The target is a phospholipase/carboxylesterase/thioesterase domain-containing protein from unclassified Acidobacteriota.

Target sequence: MPFCGQIFVRMRFLTATFVLLLALPCAAQDVVDSFIGRVYTNAAKQRMPYRLFVPPAYDKDKQYPLVLWLHGAGGAGTNNRAQISGDQIPGTHTWTKPQNQARNPTFVLVPQSPTNWISDGIEVLSPEMLLVLGILDEVRAEFNIDANRIYVAGQSDGGVGTWNVITHRPDLFAAAIALCGAGDPSQAYRLAKVPIWAFHGARDPIIPVAESRKMIAAIRKAGGHPRYTEYRNLAHEIWLPAFTEPDLVGWLFAQHR

Starting minibinder sequence: MRLRELRRRRDEEGIEELYRFMREAWKEFYGSGKRSPAAFRAYFRFMYDAYALLQRLERRLER

Computed backbone of the complex, before any changes:
């Protein structure tokens, strides 16, 4: 349900008909596939567009999980559309399917980077990722989100971003889904207590399967228990099979900090 | 060796060489410090072109 009613409640009753024209901002909502288009602006005036799915029948007195989706190269841009379109659909729309929302009502947050998630290398959080964290803070201030059930997932470049953000903020996320990405094995000790399910195609020529294998091995050496699914005969495009794994949705929403 | 078998062997070698080039390109790209928008765009353009060629060669070997 849209939040147009909250806007009406804040307005004074000056004249009934006249005030209705002032409420037109609610009617100008940018919505695609139930994802509301928004733009975040930080104190330094840097901007990032994002898409937000609000659980149906949202109740401010209940706490809800949130899935953060980090798109791959195909979702990059400034149009606030590509990151929920095309090859990004399995990773954004799996959670919003009615049967999944009925079982696990959740927010879905999909920021859009103009390029990638590791523009300043993997040793730091990039400017793009800092904007993502700002968006997450703003959404958490507006909605009743369970701090113990914030999840991150991403594919390809977004899988790299997923590894990067959980490495630098293992305290923030209750679980992660890393699809065909790459991380920093020397920092894997930070991830020993983070629930992770990683996916990779063994024949992936774009991001070598060794990148996931190295991360999984390093996390296990550090005492962690990541899940790992490798598709023997698949290459880079593994997100459809990954999001049809029967245990994936149930696994994710069972994870709690 | 028949001409068809020679062409198949050459396609197989081309696939292995493409995998090697792509792995080397990945290592250089991922190991670099800064990734300018131009470098990011150039890397993914190269990789998706090489991937399309790889897929075409693999389909040819199925025949």
């Amino acid at each position: 349900m849209p939040f147009c009613g909250q806007i009406f409640v804040r307005m004074r009753f000056l004249t009934a008909t006249f005030v209705l024209l002032l409420a037109l901002p609610c009617a100008a909502q940018d919505v695609v596939d139930s994802f509301i288009g928004r733009v975040y602006t930080n104190a330094a005036k840097q901007r990032m567009p994002y898409r937000l799915f609000v659980p149906p029948a949202y109740d401010k007195d209940k706490q809800y999980p949130l899935v953060l989706w980090l798109h791959g190269a195909g979702g990059a841009g400034t149009n606030n559309r590509a990151q929920i379109s095309g090859d990004q659909i399995p990773g954004t729309h799996t959670w919003t399917k009615p049967q999944n929302q009925a079982r696990n009502p959740t927010f879905v947050l999909v920021p859009q980077s103009p390029t990638n998630w590791i523009s300043d290398g993997i040793e730091v959080l990039s400017p793009e990722m800092l904007l993502v964290l700002g968006i997450l803070d703003e959404v958490r201030a507006e909605f009743n989100i369970d701090a113990n059930r914030i999840y991150v997932a991403g594919q390809s470049d977004g899988g790299v971003g997923t590894w990067n953000v959980i490495t630098h903020r293992p305290d923030l996320f209750a679980a992660a889904i890393a699809l065909c990405g790459a991380g920093d094995p020397s920092q894997a000790y930070r991830l020993a207590k983070v629930p992770i399910w990683a996916f990779h195609g063994a024949r992936d020529p774009i991001i070598p399967v060794a990148e996931s294998r190295k991360m999984i091995a390093a996390i296990r050496k550090a005492g962690g228990h990541p899940r790992y699914t490798e598709y023997r005969n698949l290459a880079h495009e593994i997100w459809l099979p990954a999001f049809t794994e029967p245990d994936l949705v149930g696994w994710l929403f069972a994870q709690h900090r | 060796m028949r001409l068809r078998e020679l062409r198949r062997r050459r396609d197989e070698e081309g696939i292995e060489e493409l995998y090697r080039f792509m792995r080397e390109a990945w290592k250089e790209f991922y190991g670099s410090g800064k990734r300018s928008p131009a470098a990011f765009r150039a890397y993914f353009r190269f990789m998706y072109d090489a991937y399309a060629l790889l897929q075409r060669l693999e389909r040819r070997l199925e025949r």

Nothing here is measured; every structure and every effect on binding is a computed prediction.

The first step pairs R35N with E58D, which makes predicted binding about the same. In the binder's loop, R35 hydrogen-bonds to the backbone of target I118 and S119, whereas N35 only grazes them. On helix 2, the shorter D58 loses the salt bridge to target R203. New contacts, including binder L61 against target R203, may compensate. The starting design remains the running best.

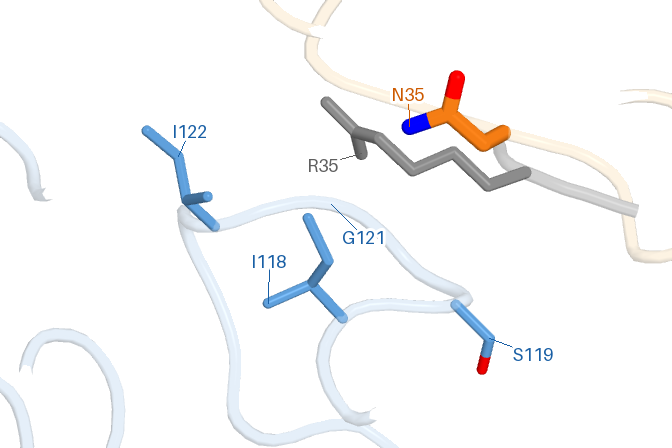
R35N beside target I118 and S119, with the old side chain in gray, the new one in orange and target residues in blue. Each close-up shows one of several predicted models, with close polar atoms joined by dashes; a bond that most other predictions lack is treated as absent in the text.

With Y19F and Y48M, the binder is predicted to hold the target less firmly. On helix 1, F19 still rests against target P205 but lacks the hydroxyl that bonds to the backbone of R203. On helix 2, M48 keeps little of the tyrosine's contact with target I206. Either loss could be responsible, and neither mutation is kept.

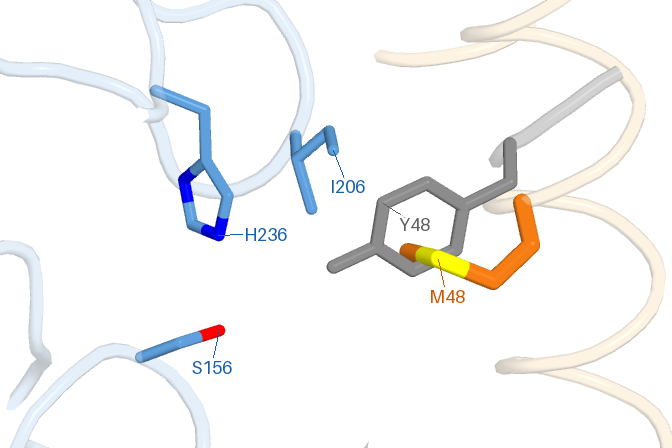
Y48M with target S156, I206 and H236.

The binder with K34R should bind the target about as avidly as the running best. Loop residue K34 only brushes target S119 and D120, and R34 finds no lasting partner, so little seems to be at stake. Elsewhere, binder Y48 gains a hydrogen bond to target S156, while contacts with target T115, I118 and S119 are lost. K34 stays.

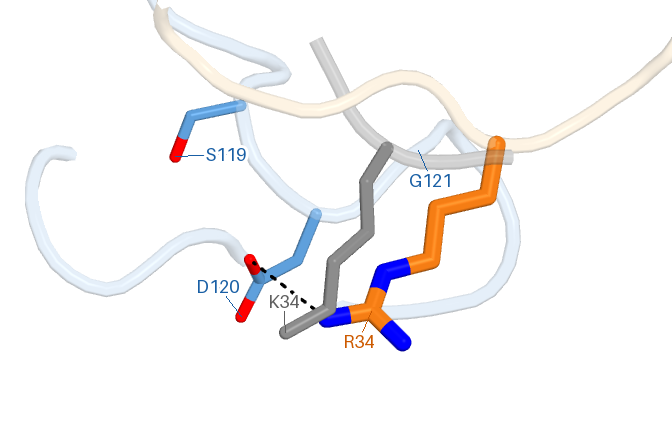
K34R near target S119, D120 and G121.

As a variant of the running best, F40R with L54Y is predicted to be a far weaker binder. On helix 2, F40 lies against target T115, N116 and D157, and L54 against target P205. The variant cannot be placed reliably on the target, so its contacts are unknown. A buried charge at 40 or extra bulk at 54 might be the cause. Both are dropped.

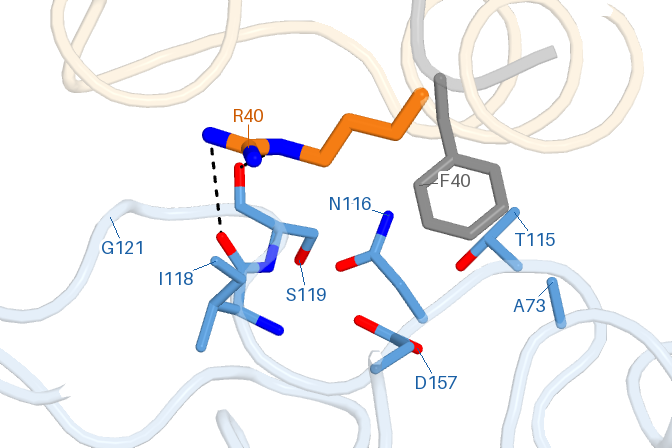
F40R among target T115, N116 and D157.

What the W26Y and Y48L variant does to predicted binding is reduce it sharply. On helix 1, W26 touches target A182, I207 and P208 and hydrogen-bonds to E211, while binder Y48 covers target I206. Both replacements are smaller, but without a dependable model of the complex, the contacts cannot explain the loss. The pair is discarded.

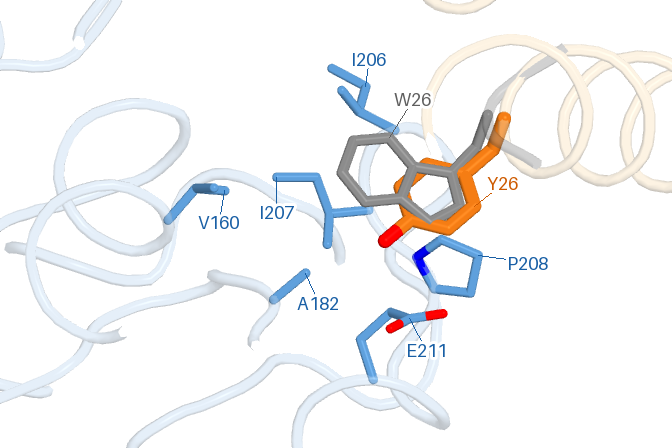
W26Y with target A182, I207, P208 and E211.

Per the model, Y43L with Y48F probably impairs recognition of the target severely. Both binder tyrosines lie near target I206, Y43 at the margin and Y48 in full contact. No trustworthy arrangement emerges for the variant, leaving open whether the ring at 43 or the hydroxyl at 48 matters more. The starting design stands.

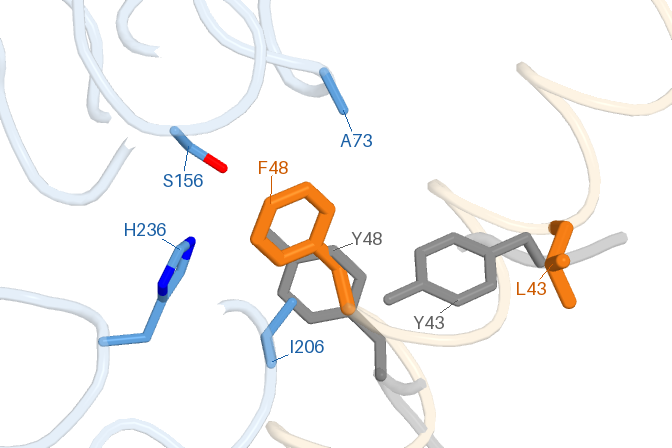
Y48F and Y43L with target A73, S156, I206 and H236.

F40V makes predicted binding stronger. Valine keeps the contacts with target T115 and N116 but gives up D157. One helical turn away, binder F44 now reaches target N116 and D157, and binder Y48 hydrogen-bonds to target S156. A compact nonpolar side chain may let these neighbors settle in, which a long, charged arginine would be unlikely to do. This variant becomes the running best.

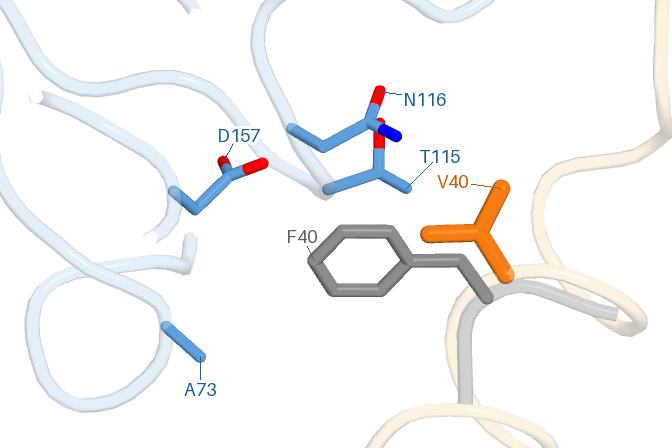
F40V with target A73, T115, N116 and D157.

With R35P, the binder is expected to hold the target far less firmly. The backbone hydrogen bond between binder R35 and target S119 disappears, P35 merely skims target G121, and contacts with target T115, I118 and R203 are lost elsewhere. Since asparagine is tolerated here with little contact, the likelier problem is that proline's rigid backbone reshapes the loop. R35 stays.

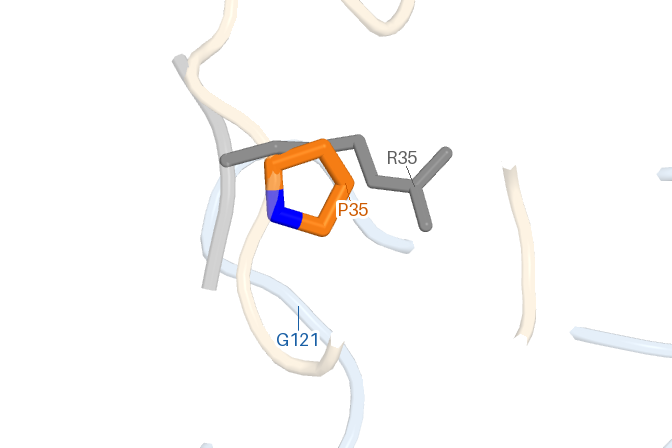
R35P near target G121, with the old binder laid onto the new pose.

The binder with R23A and R35P should bind the target far less avidly than the running best. R23, on helix 1, has no persistent target partner, whereas binder R35 bonds to the backbone of target S119. The variant's placement is uncertain. Proline alone suffices for a loss this large, so the step says little about R23A. Neither is kept.

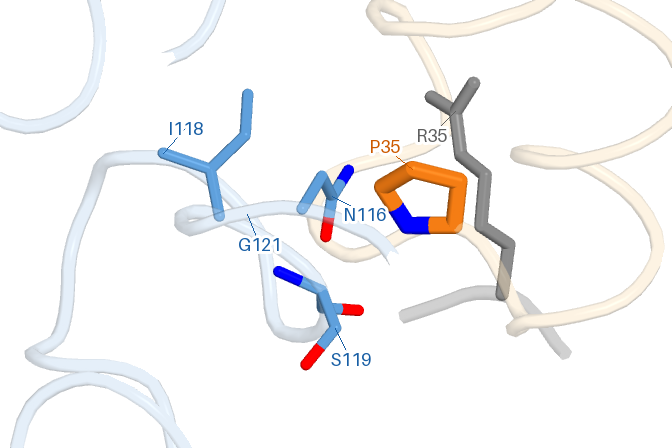
R35P near target N116, I118, S119 and G121, with the variant laid onto the earlier design's pose.

As a variant of the running best, W26F with P37D is computed to be a stronger binder. F26 stays against target I207, P208 and E211 but loses A182 and the hydrogen bond to E211. On helix 2, D37 touches target T115 as the proline does, and binder R41 joins it. Binder Y30 exchanges target I122 and A182 for V160. This repacking may underlie the gain, though neither mutation can be credited alone. Both are carried forward.

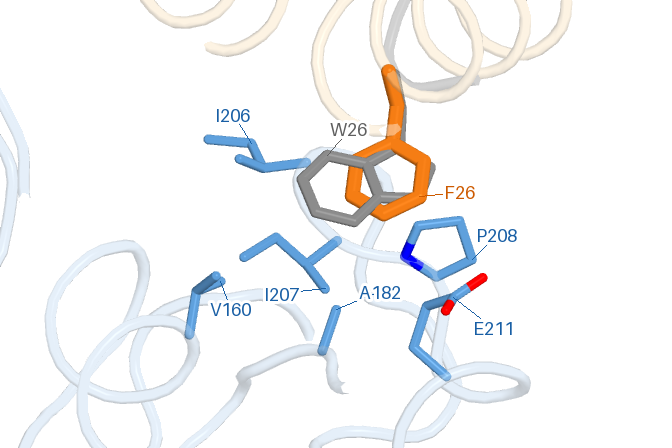
W26F with target V160, A182, I207, P208 and E211.

What the K34Y and Y48W variant does to modelled binding is reduce it. Binder K34 by now leans on target D120, which the uncharged Y34 hardly reaches. W48 still covers target I206 and H236 but lacks the tyrosine's hydrogen bonds to S156 and H236. The lost polar interactions plausibly cost more than larger rings repay, and the pair is dropped.

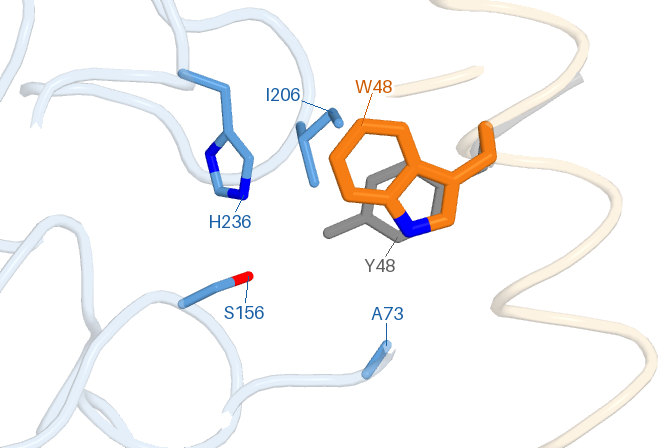
Y48W with target S156, I206 and H236.

Per the model, F26W with R35P probably impairs recognition of the target greatly. W26 recovers target A182 and the hydrogen bond to E211, but P35 loses the backbone bond to target S119, and binder Y30 parts from target I118 and V160. Proline is the main suspect, given its effect alone, although tryptophan may contribute. The running best is unchanged.

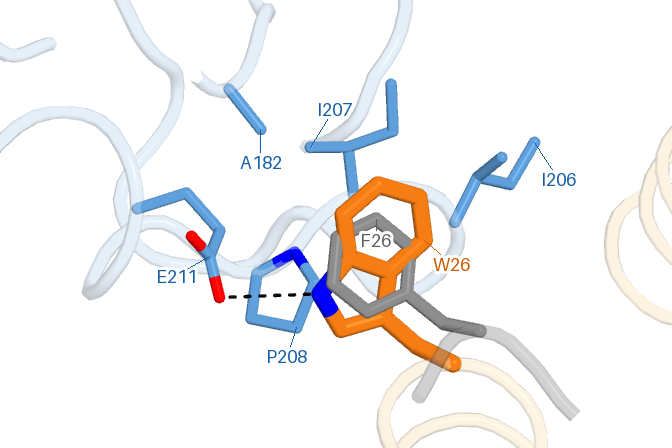
F26W with target A182, I207, P208 and E211.

M22D makes predicted binding far weaker. On helix 1, M22 lies across target P205 and I206, and the aspartate variant finds no convincing fit. A short, charged side chain would probably shed water with nothing to bond to on this nonpolar patch. M22 is retained.

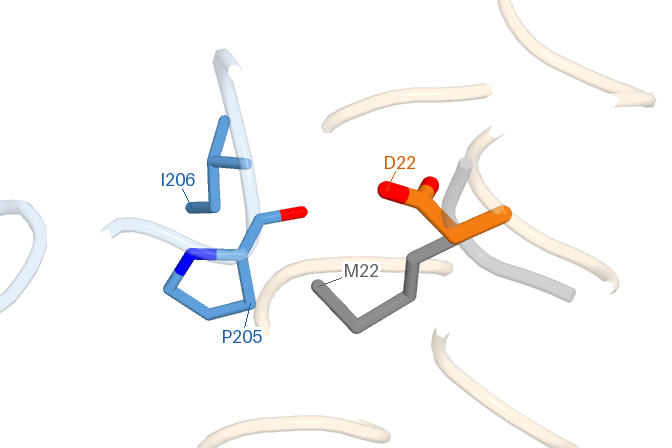
M22D beside target P205 and I206, with the variant laid onto the earlier design's pose.

With M22I and Y48I, the binder is predicted to hold the target far less firmly. Both original residues touch target I206, and the new complex is too uncertain to read. Branched isoleucine may fit less well than flexible methionine at 22, and at 48 its side chain cannot hydrogen-bond to target S156 or H236. Both are discarded.

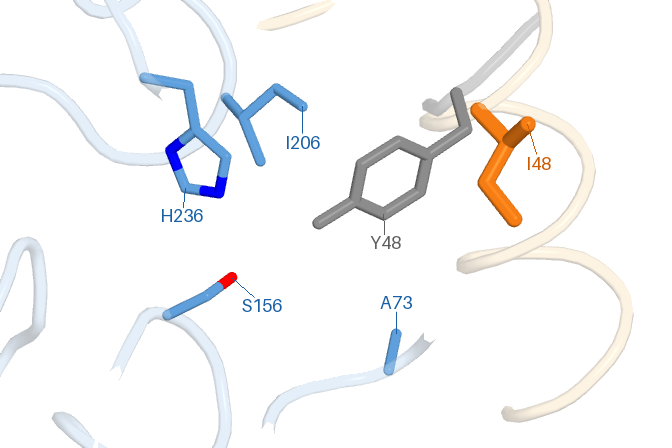
Y48I near target S156, I206 and H236, with the variant laid onto the earlier design's pose.

The binder with K34N and Y48F should bind the target much less avidly than the running best. N34 removes a positive charge beside target D120, and F48 removes the hydroxyl that bonds to target S156 and H236. No reliable structure results, and neither mutation is kept. Suspicion again falls on the hydroxyl, though Y48F is not tested alone.

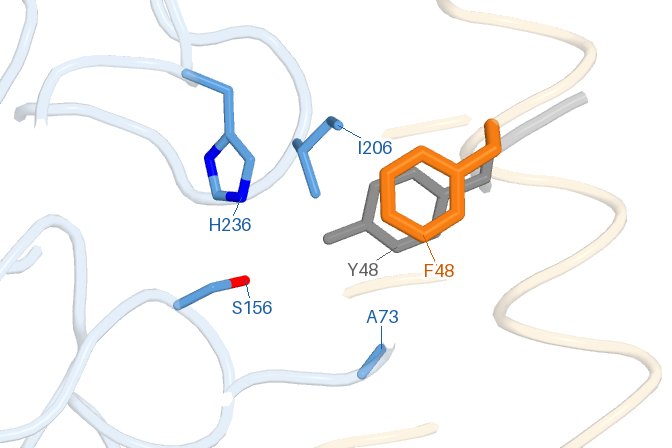
Y48F with target A73, S156, I206 and H236.

As a variant of the running best, Y19W with G33K is predicted to be a stronger binder. W19 trades the tyrosine's hydrogen bond for broader contact across target R203, D204 and P205. In the loop, G33 scarcely meets the target, whereas K33 forms a salt bridge with target E123. Binder D37 also gains a hydrogen bond to target T115. The wider ring, the charge pair or both may account for the gain, and both mutations enter the running best.

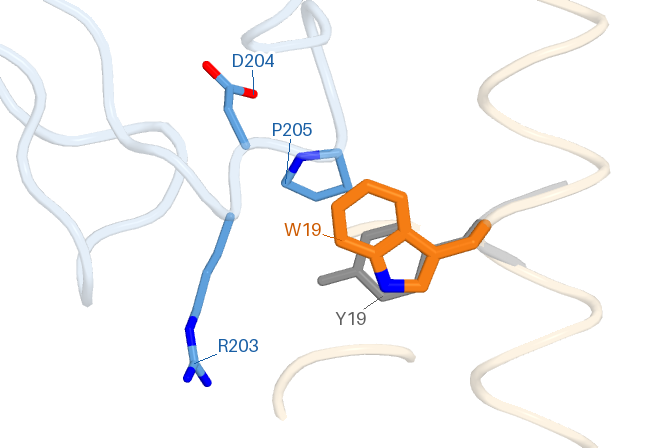
Y19W with target R203, D204 and P205.

What the Y51Q variant does to predicted binding is reduce it. On helix 2, glutamine preserves the hydrogen bonds to target E237 and the H236 backbone and still touches P205 and I206. It loses the ring's packing against target A235, H236 and E237, which suggests that hydrogen bonds alone cannot replace aromatic surface here. Y51 stays.

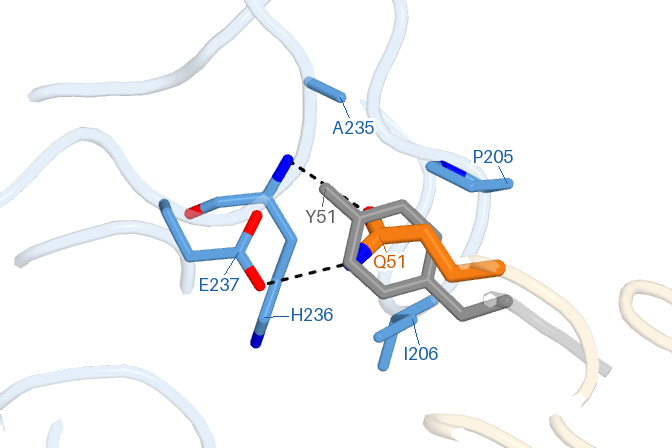
Y51Q with target P205, I206, A235, H236 and E237.

Per the model, R41N with L53I probably impairs recognition of the target severely. On helix 2, R41 rests against target T115, while L53 has no stable contact with the target. The variant's binding position is unresolved, and these sparse contacts do not explain so large a loss. Neither mutation is kept.

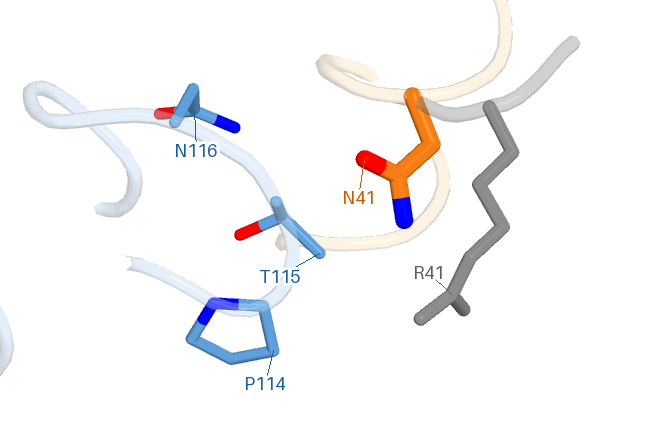
R41N with target P114, T115 and N116.

The best design overall carries Y19W, W26F, G33K, P37D and F40V, and is predicted to bind far better than the start, with a confidently modelled interface.

Final sequence: MRLRELRRRRDEEGIEELWRFMREAFKEFYGSKKRSDAAVRAYFRFMYDAYALLQRLERRLER

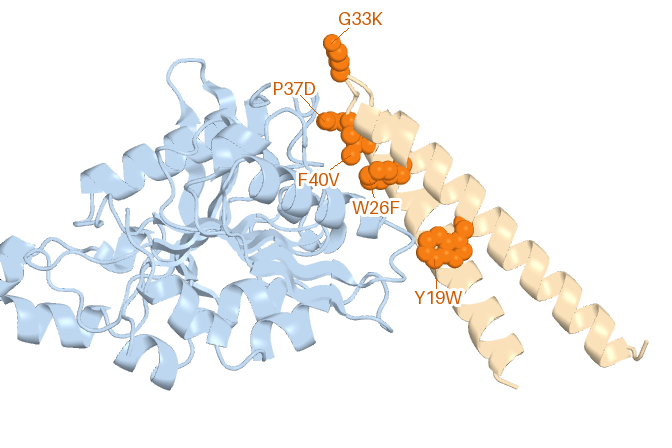
The whole final complex, with the target in pale blue, the binder in pale orange and side chains that differ from the start as orange spheres.

The predictions favor a binder that surrounds the target's P205 to P208 loop with nonpolar and aromatic side chains: W19, M22 and F26 from helix 1, and M47, Y48, Y51 and L54 from helix 2. Tyrosine appears to suit 48 and 51 because it both packs and hydrogen-bonds, to target S156 and H236 from 48 and to H236 and E237 from 51. Binder Y30 likewise touches target I118 and V160 and bonds to D157. Near target T115 and N116, a small nonpolar residue is favored at binder position 40, alongside D37, R41 and F44. In the binder's loop, K33 and K34 pair with the acidic target residues E123 and D120. The gains at 19, 26, 33 and 37 come from paired mutations, so their individual worth is uncertain.

The predictions argue most directly against aspartate at binder position 22, proline at 35 and glutamine in place of the ring at 51. Y48 is also best left alone, since every variant replacing it is predicted to bind worse, although each carries a second mutation.